The target was a gamma-glutamylcyclotransferase family protein from Kiloniella, possibly a single domain of it. Its site combined a hydrophobic patch of helix and strand residues, an acidic rim and a neighboring loop leading into a helix. Structures and binding effects alike came from prediction, and none was measured.

Target sequence: MPEKNTHDTTLPLFFFGSLMDQDVLEIVLGRSIDIQHFKQGVLLGYQCEREAKESYPVLIPSPGKQADVLIAETLSSDDIDRILFYETGEYDFVRFTLQKNGQEIAALGFATGEGIASSGQKWHLNIWQKKDKAVFLPLAKRFMEAYGKMTLPEALRLWDELVLEYDQDRTETGSSLAC

Starting minibinder, 71 residues: MSEFLERAARWLRAFIMLAGNGLSAEGIEELLDEIDRAESPEELLRVIEKFRERAGRSPRYLERVLRREAR

Predicted starting complex, target first:
Amino acid sequence: MPEKNTHDTTLPLFFFGSLMDQDVLEIVLGRSIDIQHFKQGVLLGYQCEREAKESYPVLIPSPGKQADVLIAETLSSDDIDRILFYETGEYDFVRFTLQKNGQEIAALGFATGEGIASSGQKWHLNIWQKKDKAVFLPLAKRFMEAYGKMTLPEALRLWDELVLEYDQDRTETGSSLAC
Amino acid sequence: MSEFLERAARWLRAFIMLAGNGLSAEGIEELLDEIDRAESPEELLRVIEKFRERAGRSPRYLERVLRREAR
């Protein structure tokens, strides 16, 4: 047998955005979820801020600040593949140190890529749930129906189209040409 | 191809780090190093096969995509 009983180097994954919403997580994982079975954590030294042009958050290094996170410790292979499809393979996973029950743990999270900018405004899940979720949820559902059916380039094009529809549906005035 | 390969490599690295239960730290790092050196879909597919043999798991969607590109 390999060295199974000496080391286990896999890390949990944490969420800081829409995947912290139970309905979104169920759509992405394709199964019923009790989000209370996931662990709560805190990422010190970062602030979750709204992306400059979109409604999703980005993590910004911010001394003295913190971000609340959801920690996923037991994901199946299919769960992982679905999450990676949902994130479109666009971001690197990097190691972070989280606080969980007052203890430091290592975990993987999505790094903010180059060219992604913060609006400077703090992102809050409850505000996103009130203002953005109702339009976002059907789009996420349509996107995840493509899981297992499209090539990677096709899925990336689909996501770009759905994001455009989402932006148009979200605006009260339909300011379609304003960016 | 190189942007596609970079995205596929990121996907595979993440999958191995998240799904590599039962492998040693050295075993994980060996596979990650192979991904970093990969220059083709075929090389990434070889990493997937090694991971399946050792961990009993694979990123089935990514594997299908890589097989299409390897043709």
């Amino acid at each position: 047998m390999p060295e199974k009983n000496t080391h286990d180097t896999t890390l949990p994954l944490f969420f800081f955005g829409s995947l912290m919403d139970q309905d979104v997580l169920e759509i992405v994982l394709g199964r019923s979820i009790d989000i209370q079975h996931f662990k709560q954590g805190v990422l010190l030294g970062y602030q979750c801020e709204r992306e400059a042009k979109e409604s999703y958050p980005v993590l910004i290094p911010s001394p003295g600040k913190q971000a609340d996170v959801l920690i996923a410790e037991t994901l199946s292979s299919d769960d992982i593949d679905r999450i990676l499809f949902y994130e479109t393979g666009e971001y690197d996973f990097v190691r972070f140190t989280l606080q969980k029950n007052g203890q430091e743990i290592a975990a993987l999270g999505f790094a903010t890529g180059e060219g992604i900018a913060s609006s400077g405004q703090k992102w809050h899940l409850n505000i996103w749930q009130k203002k953005d979720k109702a339009v976002f949820l059907p789009l996420a559902k349509r996107f995840m129906e493509a899981y297992g059916k499209m090539t990677l380039p096709e899925a990336l094009r689909l996501w770009d189209e759905l994001v455009l529809e989402y932006d148009q549906d979200r605006t009260e005035t339909g300011s379609s040409l304003a960016c | 191809m190189s942007e596609f390969l970079e995205r596929a490599a990121r996907w595979l690295r993440a999958f191995i780090m998240l799904a590599g239960n039962g492998l040693s730290a050295e075993g994980i790092e060996e596979l990650l190093d192979e991904i970093d050196r990969a220059e083709s879909p075929e090389e990434l597919l070889r990493v997937i096969e090694k991971f399946r043999e050792r961990a009993g798991r694979s990123p089935r969607y990514l594997e299908r995509v890589l097989r299409r590109e390897a043709r």

Binder helix 1 lay across the patch, which included target L13, I80, L84, F93 and L108, while helix 4 met target Y147 to T151. Each mutant was built on, and compared with, the best design up to that point, called the working design. All mutations were in the binder.

## Mutant 1

After R7→L, L18→Y and Y61→M, the binder showed a large loss in predicted affinity. No reliable pose emerged. Binder R7 had formed a salt bridge with target E90, L18 had nestled among target L13, I80, F93 and L108, and Y61 had hydrogen-bonded to the target M150 backbone. Lost polar bonds or crowding by the new tyrosine could each have contributed.

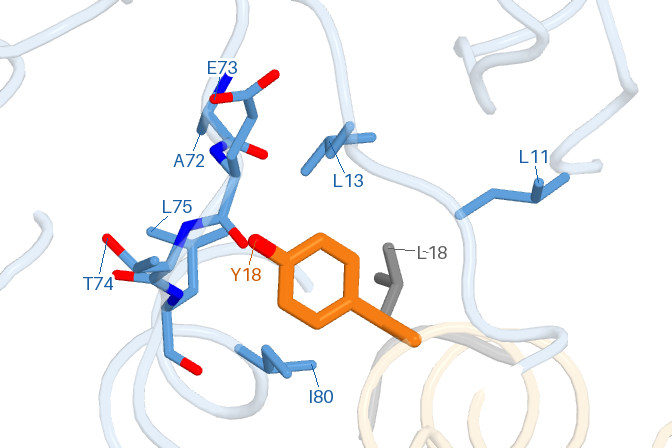
L18→Y laid onto the earlier pose near target L13, L75 and I80, with the old side chain gray, the new one orange and target residues blue. Here and below, any dashes link polar atoms that lie close in one sampled model; some don't hold up in repeat predictions, and the text doesn't count them.

## Mutant 2

A14→L was expected to weaken the complex, and its pose was uncertain. Binder A14 had rested against target L84 and F93. Leucine would ordinarily suit such neighbors, so the likely problem was a lack of room beneath the helix.

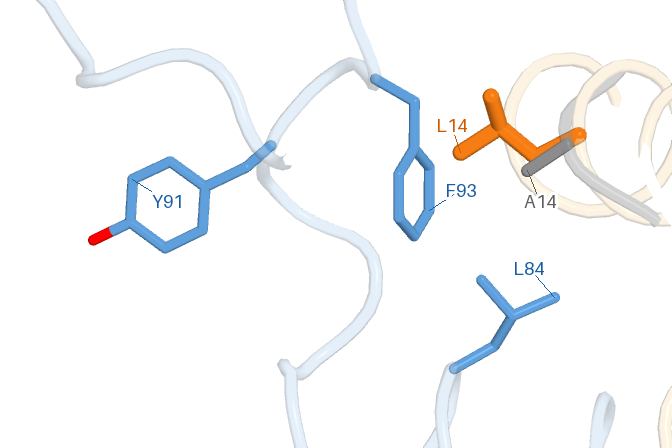
A14→L with target L84, Y91 and F93.

## Mutant 3

Against the working design, F15→V, G20→T and R64→L likely lost heavily on binding. The mutant could not be placed with confidence. Binder F15 had covered target S77, I80 and L84, whereas G20 and R64 had only grazed the target. Valine offers much less surface than phenylalanine, though replacing the loop glycine could also have strained the binder.

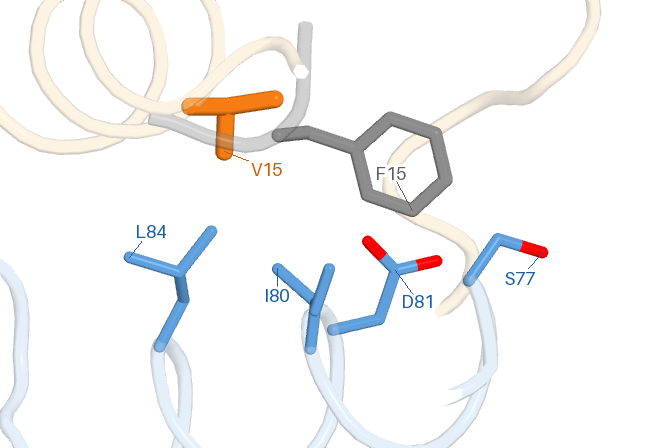
F15→V with target S77, I80, D81 and L84.

## Mutant 4

According to the model, R10→K, F15→L and G20→S probably lowered affinity sharply, leaving no dependable pose. Binder R10 had formed a salt bridge with target D92, and lysine retained the charge but not arginine's broad hydrogen-bonding group. As in mutant 3, both the F15 ring and G20 were removed, so their roles could not be separated.

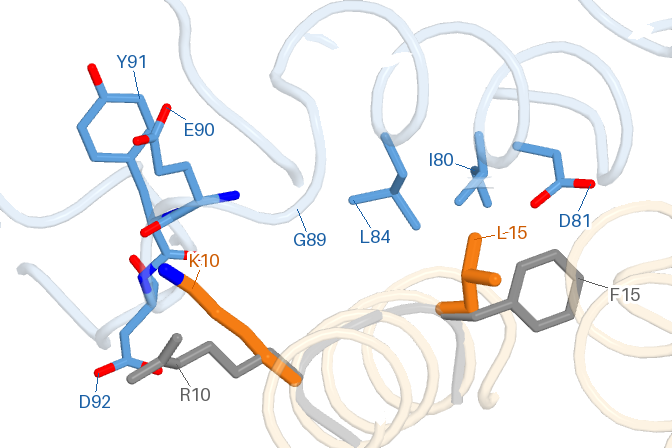
R10→K and F15→L laid onto the earlier pose, near target I80, L84 and D92.

## Mutant 5

When L23→Y, A25→Q and P59→N were modeled, the complex was strongly destabilized. Its geometry was uncertain, and the old contacts offered little explanation: binder L23 and A25 had only brushed target T9, and P59 target D81. The mutations may have disturbed the turns that positioned the binder's helices.

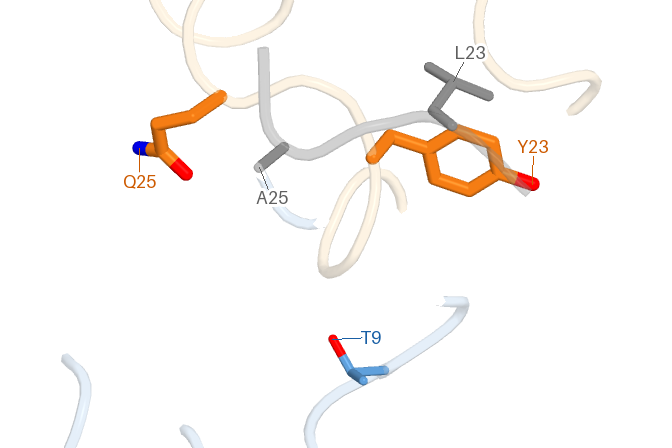
L23→Y and A25→Q beside target T9.

## Mutant 6

After M17→R, predicted affinity was about level with that of the working design. Like methionine, the arginine lay against target L108, presumably through its aliphatic stem, and it added a hydrogen bond to the target F93 backbone. The extra bond brought no clear benefit, and M17 was retained.

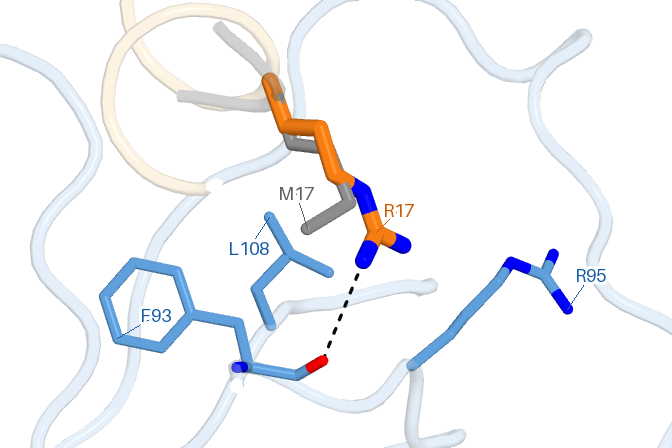
M17→R with target F93, R95 and L108.

## Mutant 7

L18→H, N21→Y and R68→Y were expected to weaken the complex greatly. No trustworthy pose was obtained. Binder N21 had hydrogen-bonded to target T10, and R68 had leaned on target T151. Histidine put a polar ring into the hydrophobic cluster around binder L18, a plausible cost, although either tyrosine may have added to it.

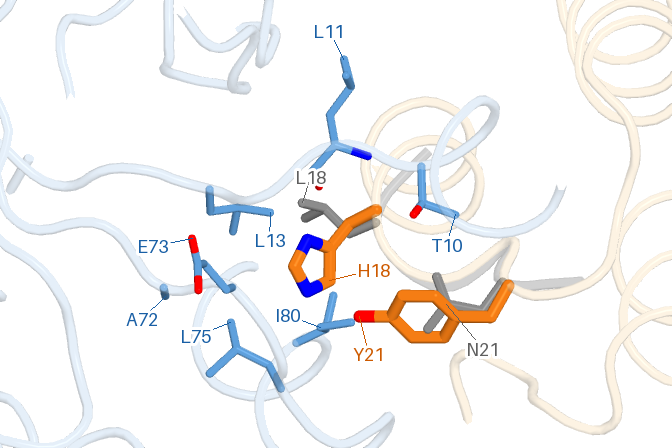
L18→H and N21→Y near target T10, L13 and I80.

## Mutant 8

Against the working design, M17→G with R68→L likely lost on binding, and the pose was unresolved. Glycine had no side chain to cover target L108, as both methionine and arginine had done, and it tends to loosen helices. Shortening binder R68 beside target T151 may also have mattered.

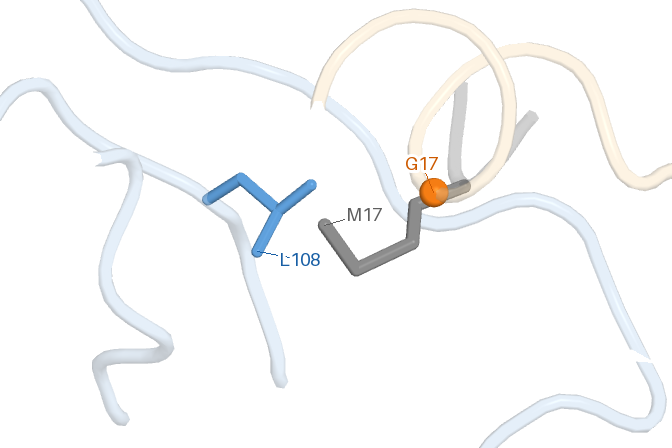
M17→G beside target L108.

## Mutant 9

According to the model, V65→S probably raised affinity substantially. Binder V65 had simply rested on target T151. Serine kept that contact and added a hydrogen bond to the target L152 backbone, suggesting that a small hydroxyl suited this exposed main chain better than a branched hydrocarbon.

On helix 1, binder R7 gained a hydrogen bond to target T88, while R10 bonded to the target G89 backbone and touched target Y91. The whole binder may therefore have settled more closely. This mutant became the working design.

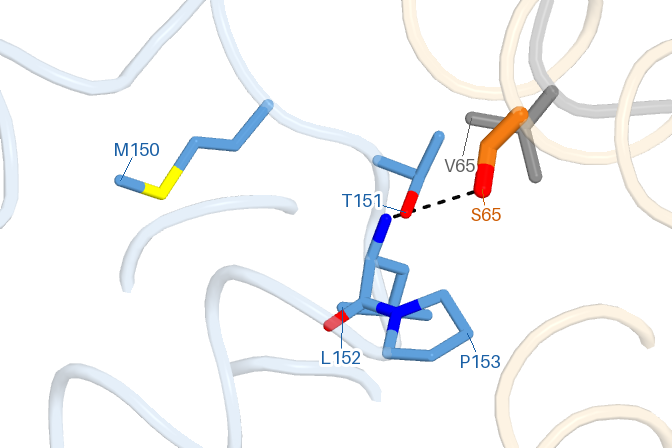
V65→S with target M150, T151, L152 and P153.

## Mutant 10

When R57→Q and L62→I were modeled, the complex was stabilized. Binder position 57 only skimmed target S77, before and after. L62 had scarcely reached target D81, but I62 sat against target L152, and binder F15 gained contact with target D81. The new hydrophobic contact was a plausible source of the gain, although neither mutation was tested alone. Both were carried forward.

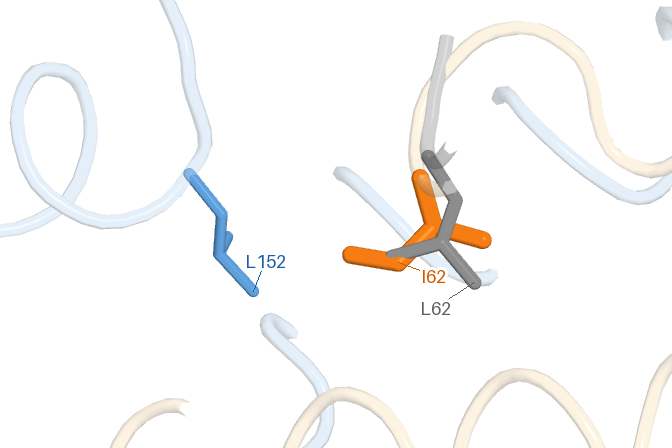
L62→I beside target L152.

## Mutant 11

After A8→L, W11→K and Y61→F, predicted affinity fell far below that of the working design, and the binder adopted a different pose. Binder W11 had hydrogen-bonded to target D81 and lain among target L84, F85 and L152. Y61 had bonded to the target backbone from M150 to L152.

In the new pose, K11 made only glancing contacts and F61 had moved to target E90 and D92. Binder position 8 had no persistent target contact in either pose, so any effect of the leucine was probably indirect.

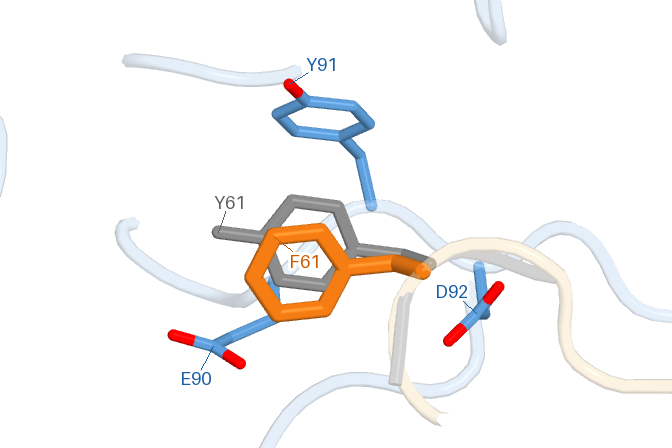
Y61→F near target E90, Y91 and D92, with the old binder laid onto the new pose.

## Mutant 12

W11→K with Q57→K was expected to leave the complex about as stable as before. Binder K11 gave up the tryptophan's broad packing and its bond to target D81, but still touched target L152 and hydrogen-bonded to the backbone of target L84 and E87. An amine suits such carbonyls near the end of a helix.

Binder K57 settled on target S77 and R60 formed a salt bridge with target D78, while R7 and R10 lost bonds to target T88 and G89, respectively. Gains and losses apparently balanced, and the working design was unchanged.

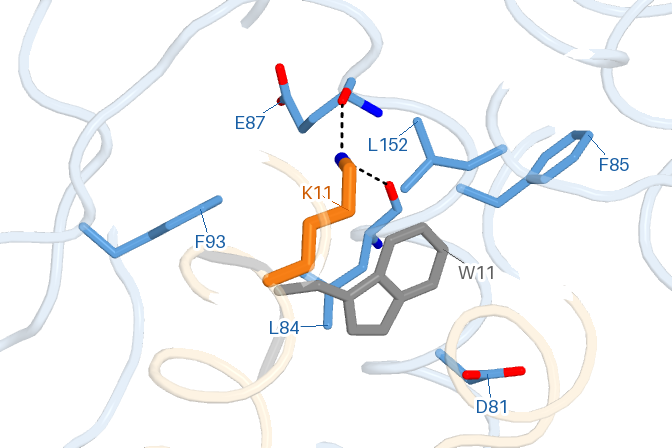
W11→K with target D81, L84, F85, E87 and L152.

## Mutant 13

Against the working design, W11→K, R60→E and Y61→F likely won on binding. Binder K11 again bonded to the backbone of target L84 and E87. F61 lost the tyrosine's bonds to the target M150 to L152 backbone, but lay against target L84, F85, T151 and L152, perhaps filling space vacated by the tryptophan.

Binder E60 kept a main-chain bond to target D81 but placed negative charge near target D78 and D81, so its contacts did not explain the gain. All three mutations were carried forward. Because mutant 11 also contained K11 and F61, its predicted loss may have reflected A8→L or the absence of R60→E.

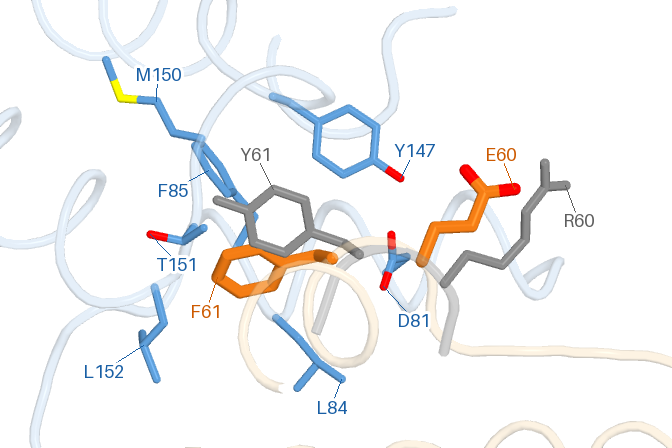
Y61→F and R60→E near target D81, L84, F85 and L152.

## Mutant 14

According to the model, F4→I, L18→M and R64→Y probably reduced affinity severely. The pose also shifted. Binder F4 had covered target L152 and P153, whereas I4 found no lasting partner. M18 left target L13, I80 and L108 for a surface around target V94 and F96. Y64 lay against target P2, without the arginine's hydrogen bonds to the target G148 and M150 backbone. Several anchors were altered at once, so none could be singled out.

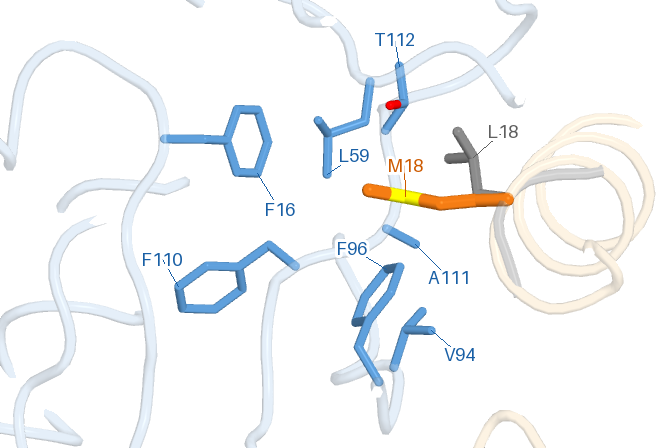
L18→M near target L59, V94 and F96, with the old binder laid onto the new pose.

## Mutant 15

When L5→A was modeled, the complex was greatly destabilized. No credible pose remained. Binder L5 had made no sustained target contact, so the interface did not account for this result. The leucine may have helped hold helix 1 against the rest of the binder.

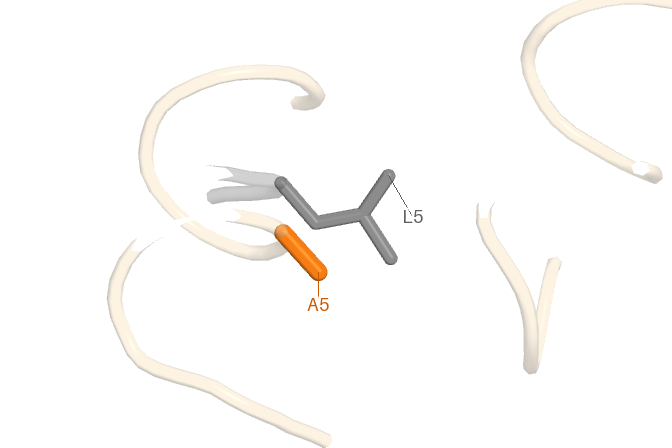
L5→A laid onto the earlier pose, with no target residue close enough to be drawn.

## Mutant 16

After F15→G and L18→Q, the binder showed a steep loss in predicted affinity and had no well-defined pose. Binder F15 and L18 had together covered target L13, S77, I80, L84 and L108. Removing one side chain and making the other polar probably left much of this patch without a hydrophobic partner.

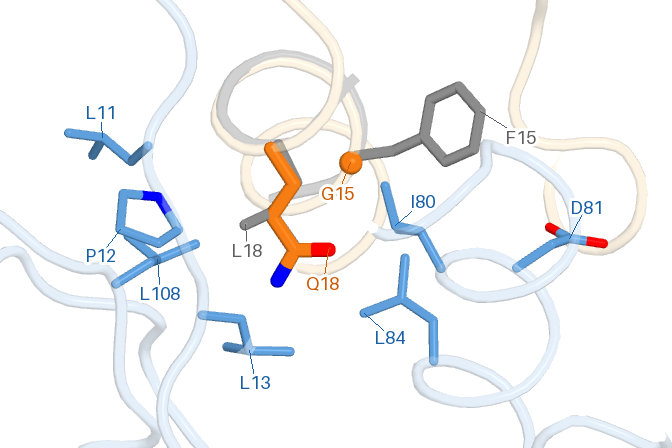
L18→Q and F15→G laid onto the earlier pose, near target L13, I80, L84 and L108.

## Final design

Mutant 13 was the best design overall, carrying W11→K, R57→Q, R60→E, Y61→F, L62→I and V65→S. Its interface was modeled with confidence, and its predicted binding far exceeded that of the start.

Final sequence: MSEFLERAARKLRAFIMLAGNGLSAEGIEELLDEIDRAESPEELLRVIEKFRERAGQSPEFIERSLRREAR

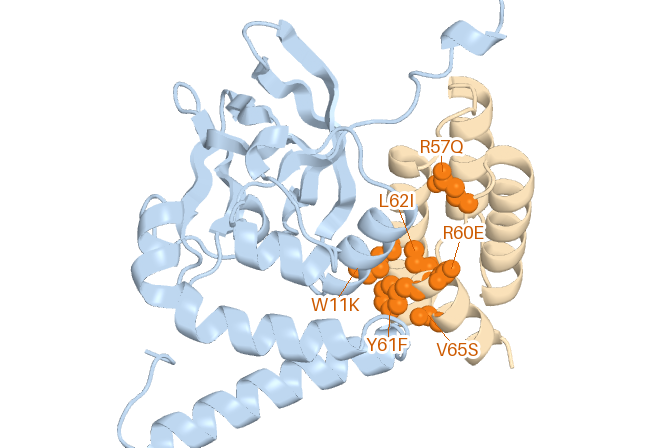
The final complex, with the target pale blue, the binder pale orange and side chains that differ from the start as orange spheres.

The predictions favored a small residue at binder position 14 and hydrophobic F15 and L18 over the patch around target I80. Every mutant altering F15 or L18 fared much worse, though always with other mutations present. Binder position 17 accepted either long side chain tested against target L108. At the acidic rim, the best design kept binder R7 and R10 paired with target E90 and D92.

Around target L152, the predictions favored binder F4, an aromatic ring at position 61 and polar groups able to reach the target backbone. Binder S65 gave the only gain traceable to a single mutation, with R64 bonding nearby. Binder position 11 accommodated tryptophan or a lysine directed at backbone carbonyls.

The predictions argued against adding bulk at binder position 14 or trimming L5, which mattered without steadily touching the target. Less certainly, they also disfavored polar replacements in the hydrophobic patch and changes to the binder's turns.